# A nanobody against the basic, helical face of a PerC regulator

The chemical problem at this site was one of mixed character. The target, a PerC family transcriptional regulator from Enterobacter (possibly one domain of it), offered a largely helical surface on which lysines and arginines lay among exposed hydrophobic side chains. A binder had to cover the nonpolar patches without stranding the charges beside them.

Target sequence: MVIIPDVMHDPVALKLESAKFWRRAATRWLYVLNRCHNKEQQEAIRRRRDFCIKMSKEKNSTDNLMHYI

Starting nanobody: QVQLVESGGGVVQAGGSLRLSCAASGSDLSNYIVAWYRQAPGNVRRLVAAISSDGDEINYEDSVRGRFTISRDNAENTVSLQMNSLKPEDTAIYYCNVIPLDLEYEDEDDSWGQGTQVTVSS

Co-folded model of the target and the binder:
């Protein structure tokens, strides 16, 4: 995958991911996507955002299970 | 832009406790997500714990869950990491950092403080 560093190296999005704030990271990637004009980069950002949304759903499911036990 | 100072590290025996503190000079931490990271020799810096600006969302790395507690004190403008049941594997330099969520945030300088050393002997 060829990614222009500035778009895929958004410091805010990456820090949110590193801290496991997945839904907030997905929101930030949407902001990045809306400012991107390159089709290949847009698709990469969409896939990254989709990954963050998936991680957010998995985190919520784990949190709910732990609350029941 | 936001300058953070870590403190509270030291040398303790396994099973002991330490409380780390993260303080900001000149900036109000209550508007930021704050996270603790650690770096052991030869390894990359990894998440330990993070707390949202309002305190409603807290995340822990799996290996510290149940032993470490992140908390914030907005009146003192600090974020703390209470570390209980310490293990030799927790030995590392601990760093705190902020995550700005303002849509107008454009800080390109992601500088880290010098950190605070935690050494757990068996």
């Amino acid at each position: 995958m060829v990614i222009i560093p500035d778009v895929m190296h958004d410091p805010v999005a990456l820090k949110l991911e590193s801290a496991k704030f997945w839904r907030r990271a997905a929101t930030r990637w949407l902001y990045v996507l809306n400012r991107c004009h390159n089709k290949e980069q847009q698709e990469a950002i969409r896939r990254r955002r989709d990954f963050c949304i998936k991680m957010s759903k998995e985190k919520n499911s784990t949190d709910n299970l732990m609350h029941y036990i | 832009q936001v300058q953070l100072v870590e403190s509270g590290g030291g040398v303790v025996q396994a099973g002991g406790s330490l409380r780390l503190s993260c303080a900001a000079s000149g900036s109000d931490l209550s508007n930021y997500i704050v996270a603790w990271y650690r770096q052991a020799p030869g390894n990359v810096r990894r998440l330990v714990a993070a707390i949202s600006s309002d305190g409603d969302e807290i995340n822990y790395e799996d290996s510290v869950r149940g032993r470490f507690t992140i908390s914030r004190d907005n009146a003192e403008n600090t974020v703390s990491l209470q570390m209980n049941s310490l293990k030799p594997e927790d030995t590392a330099i601990y760093y705190c950092n902020v995550i700005p969520l303002d849509l107008e945030y454009e800080d390109e300088d992601d500088s880290w403080g010098q950190g605070t050393q935690v050494t757990v002997s068996s």

Every structure and every effect on binding described here was predicted by computation, and none was measured. Numbering runs sequentially along each chain and follows no antibody scheme. A script chose the mutations, all of them in the binder, and made each variant from the running best.

In the starting model, binder I33, A50 and E57 gathered around target F21, while N59 and Y60 hydrogen-bonded to the neighboring target loop. CDR3 lay across target V12, K15 and L16.

## Target K15 and the F21 patch

With N97S+L101F, predicted affinity rose. Binder S97 kept the asparagine's hydrogen bond to target K15, and F101 formed a backbone hydrogen bond to target R24, which the leucine had only grazed. Binder L103, E106 and W112 gained contacts with target R24, Y31 and K15, respectively, although binder E57 lost its salt bridge to R24. CDR3 seemed to have settled more closely onto the target, and both mutations were carried forward.

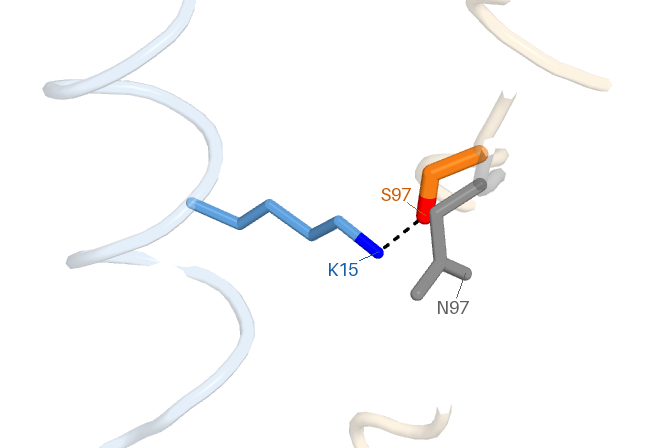
N97S beside target K15, with the old side chain in gray, the new one in orange and target residues in blue. The close-ups each come from a single predicted structure, whose polar contacts are dashed; the text counts only contacts that most of the models share.

E57P+E108T rendered the binder far less potent in prediction, with no reliable placement on the target. Binder E57 had rested against target F21 and paired with target K59, whereas E108 had only brushed target P11. Proline removes the charge and constrains the CDR2 backbone, making it the likelier cause.

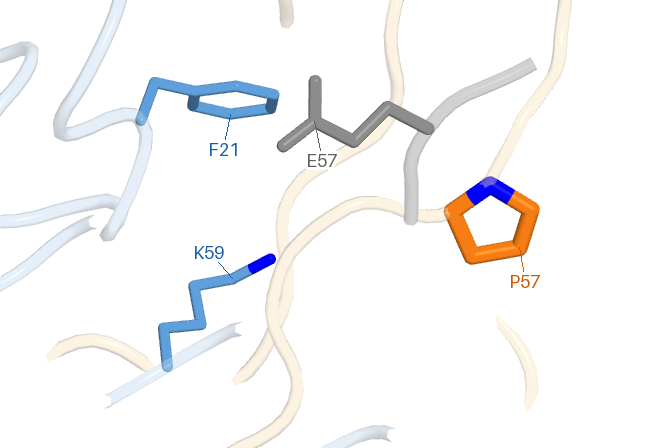
E57P, laid onto the earlier design's pose, with target F21 and K59.

When S97A+L103I was modeled, the complex was about as stable as before. Alanine gave up the hydrogen bond to target K15, and binder W112 also left that lysine. I103 preserved the leucine's contacts with target R24, T27 and the R28 backbone bond, and added packing against R28. The changes may have been minor or may have canceled out, and neither was retained.

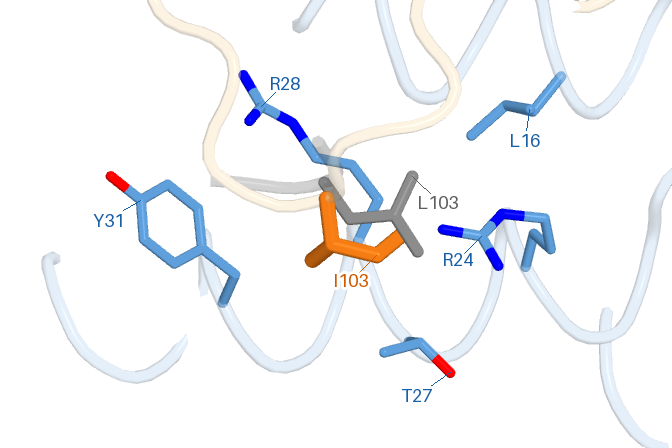
L103I among target L16, R24, T27, R28 and Y31.

The A50V+L103I variant was predicted to bind far less tightly than the running best. V50 still touched target F21 and I103 now reached target Y31, but the pose shifted. Binder E57 lost target F21 and K59, and binder N59 lost its bond to the target A19 backbone. Since L103I had just been tolerated alongside another mutation, the extra bulk at position 50 was the stronger suspect.

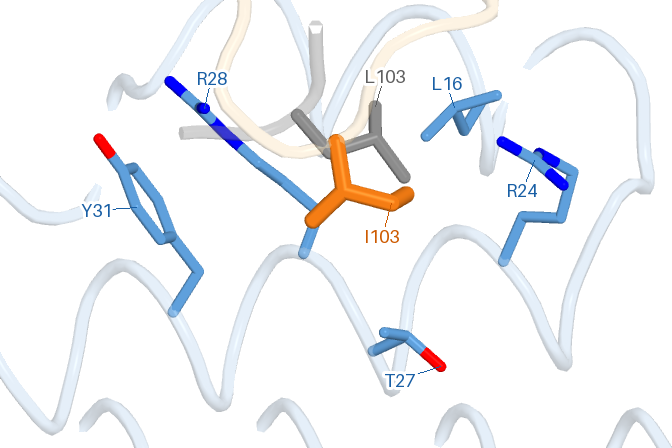
L103I with target L16, R24, T27, R28 and Y31.

I99Y+D110Q cost a great deal of predicted affinity and left the binding mode unresolved. Binder I99 had lain against target L16 and K15, while D110 had formed a salt bridge with that lysine. A bulky ring and the loss of a counter-charge could each have disturbed this patch.

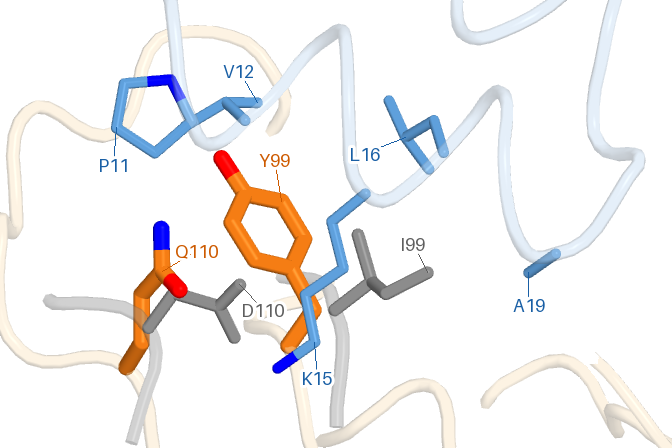
I99Y+D110Q near target P11, V12, K15, L16 and A19.

## CDR2 and the target loop at K20

S52T+L103H made for a less potent binder in the model. T52 touched target F21 as the serine had. H103, however, made only glancing contact with target R28 and Y31, without the leucine's packing or backbone bond. Binder E106 lost Y31, while Y105 gained target V12. A loosened CDR3 was a plausible explanation, though added bulk beside F21 may also have mattered.

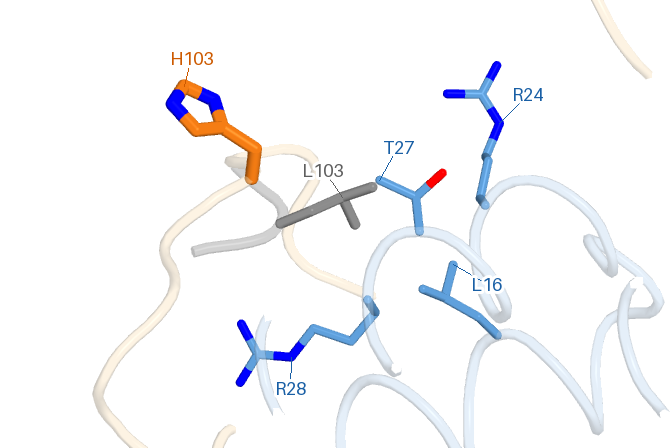
L103H with target L16, R24, T27 and R28.

Modeling E57D+E104D destabilized the complex. Binder D57 still met target F21 and paired with target K59, and D104 still lay against target Y31. Each acid had become one methylene shorter, but the contacts did not explain the decline.

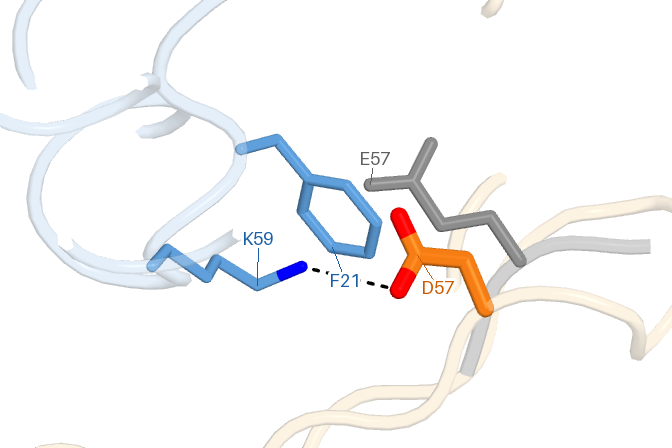
E57D beside target F21 and K59.

The N59G+D110G variant was expected to bind much more weakly than the running best, and the model found no dependable pose. Binder N59 had hydrogen-bonded to the backbone of target A19 and K20, and to target K59. Glycine has no side chain to do this, and D110G also removed the salt bridge to target K15, so polar anchors disappeared from both sides of the site.

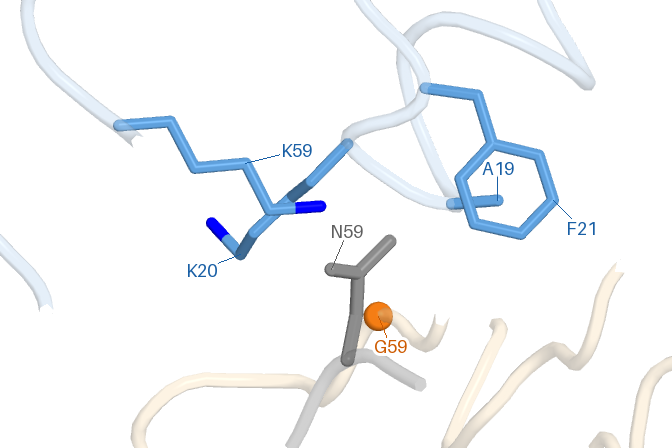
N59G with target A19, K20, F21 and K59.

As a result of A50K+P100Q, predicted affinity fell steeply and no convincing complex formed. A long, charged lysine had replaced the methyl group against target F21, probably crowding it and bringing positive charge to an already basic surface. Binder P100 had scarcely reached target R24, but its ring may have helped shape CDR3.

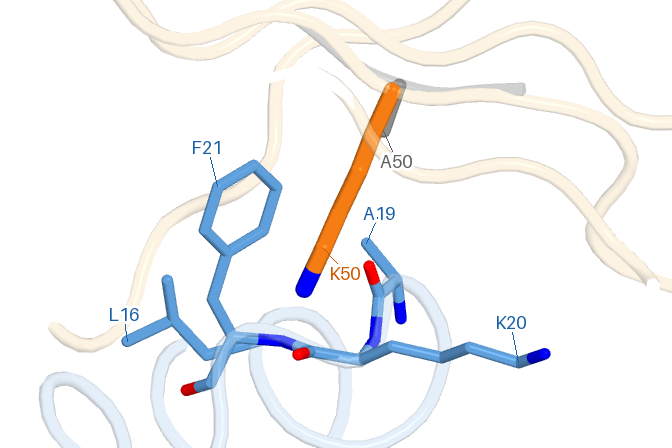
A50K, laid onto the earlier design's pose, with target L16, A19, K20 and F21.

I33R+N59S rendered the binder much less potent by prediction, and its position on the target became uncertain. Binder I33 had covered target F21 and R24, where an arginine would face a like charge. Serine at position 59 was probably too short to reproduce the asparagine's bonds to the target loop.

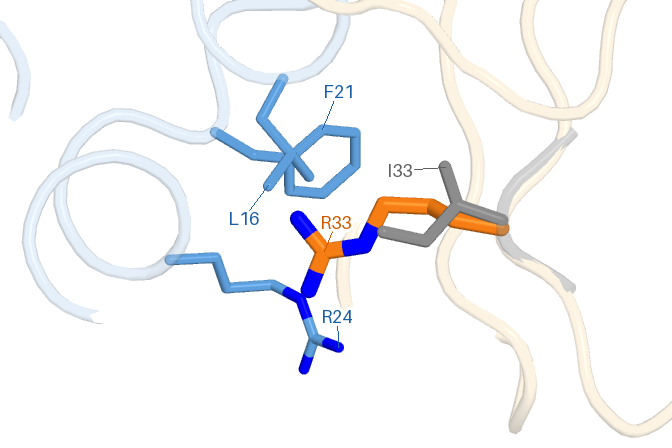
I33R, laid onto the earlier design's pose, with target L16, F21 and R24.

## The F21 rim and the R24 to R35 helix

When E57F+S97T was modeled, the complex lost stability. F57 lay against target F21 and M66 but could not pair with target K59. T97 kept the hydrogen bond to target K15 and added packing there. Binder Y37 and P100 gained contacts with target S18 and V12, while binder L47 and N59 lost their hold on target K20. Extra nonpolar contact apparently did not repay the lost polar bonds.

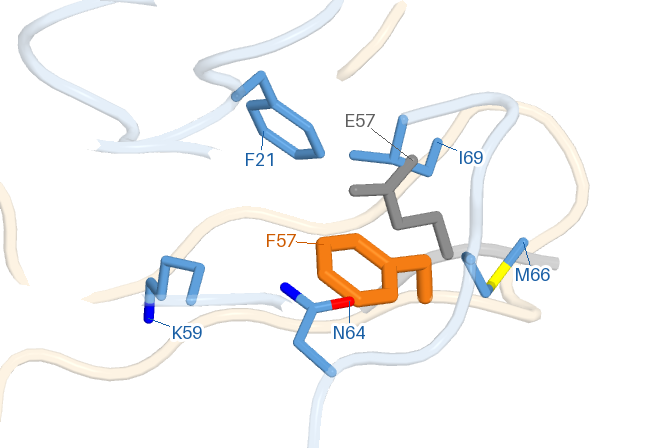
E57F among target F21, K59, N64, M66 and I69.

The I99M+L103F variant had lower predicted affinity than the running best. M99 kept target K15 and L16 and extended to A19. F103 retained target T27 and the backbone bond to R28 but let go of R24, which paired with binder E57 again. These small exchanges did not clearly account for the result, although methionine is more flexible than isoleucine and may cost more to fix in place.

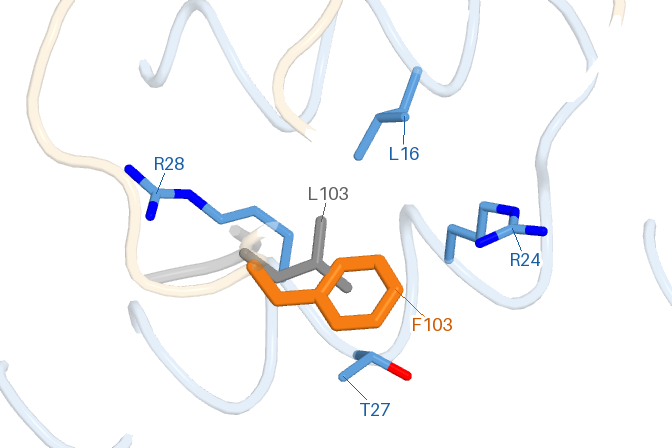
L103F with target L16, R24, T27 and R28.

With S52V+E106R, affinity was predicted to drop. V52 still met target F21. Binder E106 had hydrogen-bonded to target Y31 and formed a salt bridge with R35, whereas the arginine hardly engaged either. Binder E108 came close to the like-charged target D10, and binder N59 and Y60 lost contacts with target K20, despite new packing at target F21 and V12. Charge reversal opposite R35 probably contributed.

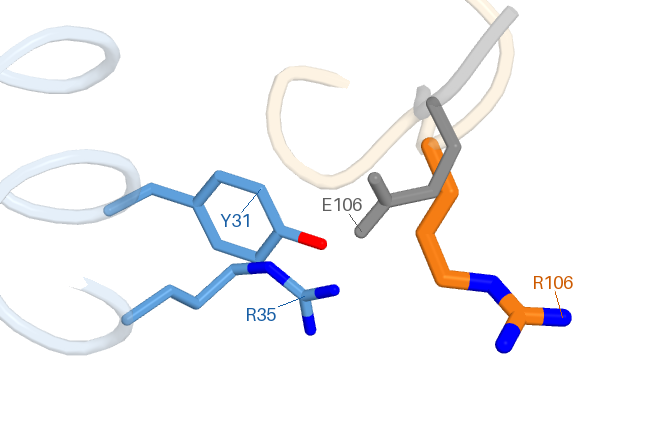
E106R beside target Y31 and R35.

A35Y+L103A left the binder far less potent in the model, without a credible pose. Binder A35 had made no consistent target contact, but a tyrosine at the base of CDR1 could have crowded neighboring interface residues. Alanine at position 103 also removed most of the side chain that had covered target R24 and T27.

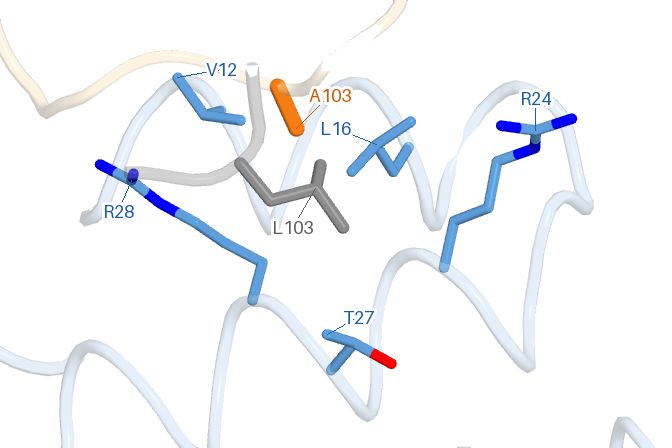
L103A with target V12, L16, R24, T27 and R28.

In the N59E+E108L model, the complex was destabilized. E59 formed a salt bridge with target K59, L108 spread over target P11, V12 and K15, and binder E57 paired with target R24. However, position 59 no longer bonded to the backbone of target A19 and K20, binder Y60 lost its bond to K20, and L103 left R24. Glutamate cannot donate hydrogen bonds as asparagine does, which suggested that holding the loop mattered more than adding a charge pair.

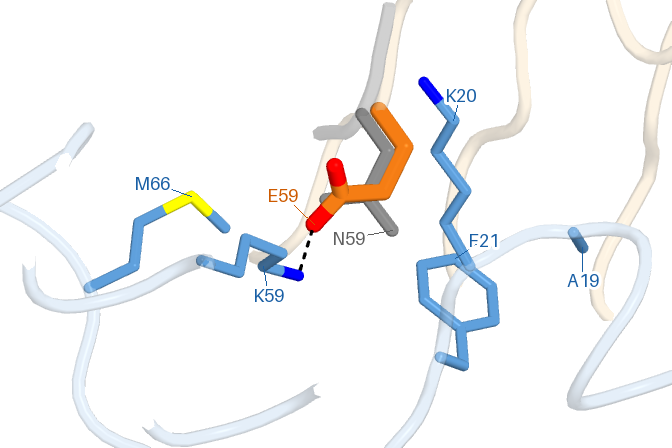
N59E with target A19, K20, F21, K59 and M66.

## The hydrophobic stretch from P11 to F21

The I33M+Y105E variant was predicted to bind more tightly than the running best. M33 covered target F21 and R24 as the isoleucine had, while binder I99 extended onto target A19 and F21, and E57 regained its salt bridge to R24. CDR3 rearranged: E105 only skimmed target V12, the backbone bonds from positions 103 and 105 to target R28 went, L103 left R24, and E104 left target Y31. Closer packing around F21 and added negative charge near a basic surface may both have helped. The pair was carried forward.

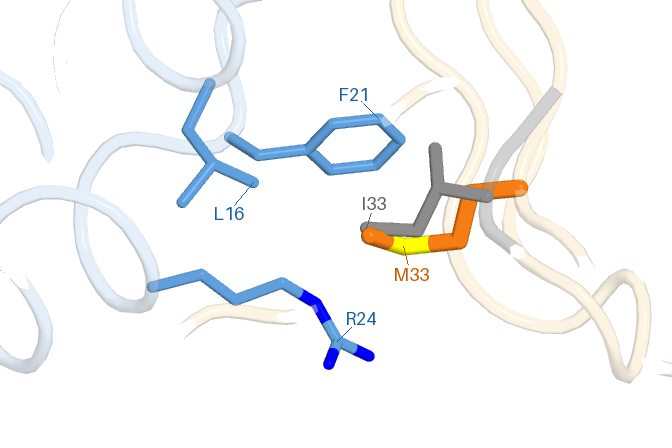
I33M beside target L16, F21 and R24.

N59Y+I99E brought a large loss of predicted affinity, and the binder could not be placed with any assurance. Tyrosine replaced the compact amide that had held the target loop. Glutamate put a charge where binder I99 had covered target L16, A19 and F21, a burial that nearby target K15 was perhaps unable to offset.

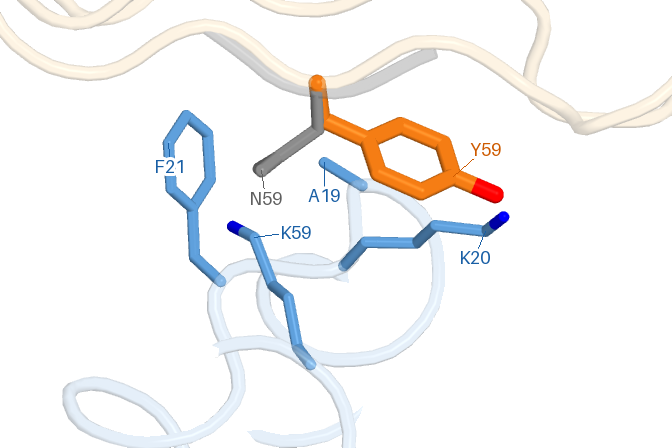
N59Y, laid onto the earlier design's pose, with target A19, K20, F21 and K59.

S97Y+D107F lowered the binder's predicted potency. Y97 leaned on target K15 without the serine's hydrogen bond, and F107 reached target V12, where the aspartate had made no lasting contact. Binder M33 and L103 gained target L16 and R24, but I99 withdrew from target A19 and F21, and P100 from K15. The larger rings may have pushed CDR3 off the central patch.

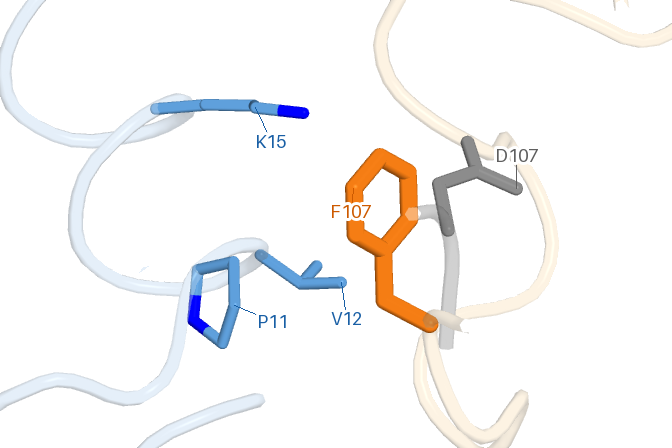
D107F near target P11, V12 and K15.

When L103R+E106I was modeled, the complex was stabilized. By then binder E106 had moved away from target R35 and was only brushing P11 and V12, and isoleucine settled against both. R103 gave up the leucine's contact with target Y31 and merely grazed R28, while binder E105 gained a salt bridge to R28 and D102 lost target R24. The hydrophobic match and the new charge pair offered a likelier explanation than any contact of the arginine itself. Both mutations were kept.

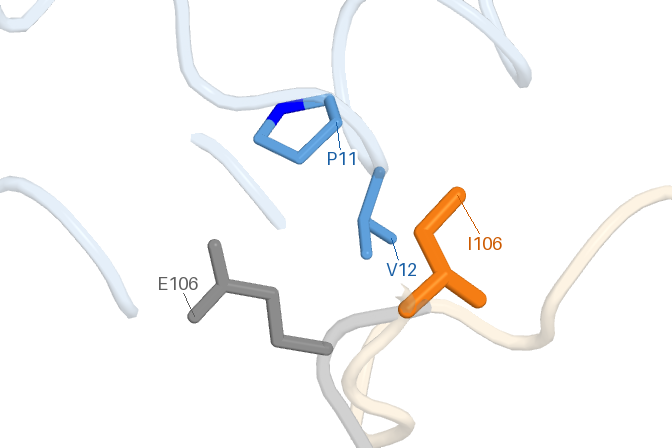
E106I beside target P11 and V12.

## What the target wants from a binder

The best design overall carried I33M+N97S+L101F+L103R+Y105E+E106I. It was predicted to bind far better than the starting nanobody, although confidence in its interface was only moderate.

Final sequence: QVQLVESGGGVVQAGGSLRLSCAASGSDLSNYMVAWYRQAPGNVRRLVAAISSDGDEINYEDSVRGRFTISRDNAENTVSLQMNSLKPEDTAIYYCSVIPFDREEIDEDDSWGQGTQVTVSS

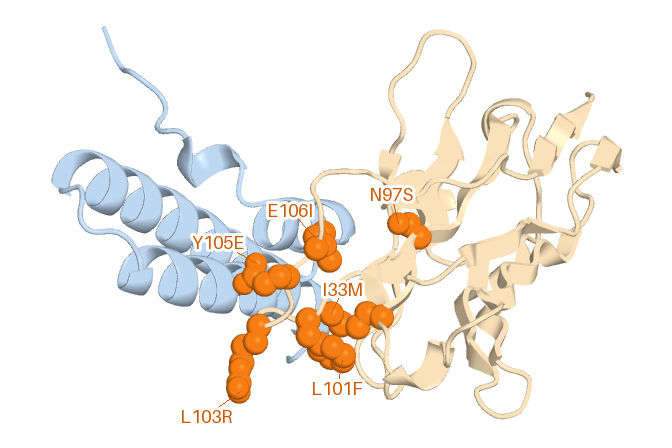
The final complex, with the target in pale blue, the binder in pale orange and side chains that differ from the start as orange spheres.

Mutations were always tested in pairs, so preferences at single positions remained inferences. Around target F21, the predictions favored a close nonpolar fit: methionine at binder position 33, a small alanine at 50, and isoleucine at 99 spanning target K15, L16, A19 and F21. They also favored asparagine at 59, whose amide held the target A19 and K20 backbone, supported by framework L47 and Y60 and by the bond from Y37 to target S18.

The target's basic residues were best met by polar or acidic partners: binder E57 for target R24 and K59, E105 for R28, and a small residue such as S97 for K15. Binder D102 and E104 held R28 through backbone bonds. At the other end, target P11 and V12 suited nonpolar cover from binder I106, with P100 on V12 and K15. Position 103 followed no simple rule, and the best partner for 106 appeared to depend on where CDR3 lay.

The predictions argued against added bulk at binder positions 35, 50 and 52, charge at 33, 50 or 99, and replacement of E57 or N59. Variants lacking D110 also fared badly, although its salt bridge was not among the final contacts. Above all, they did not favor new contacts that came at the expense of the hydrogen bonds to the target loop at A19 and K20.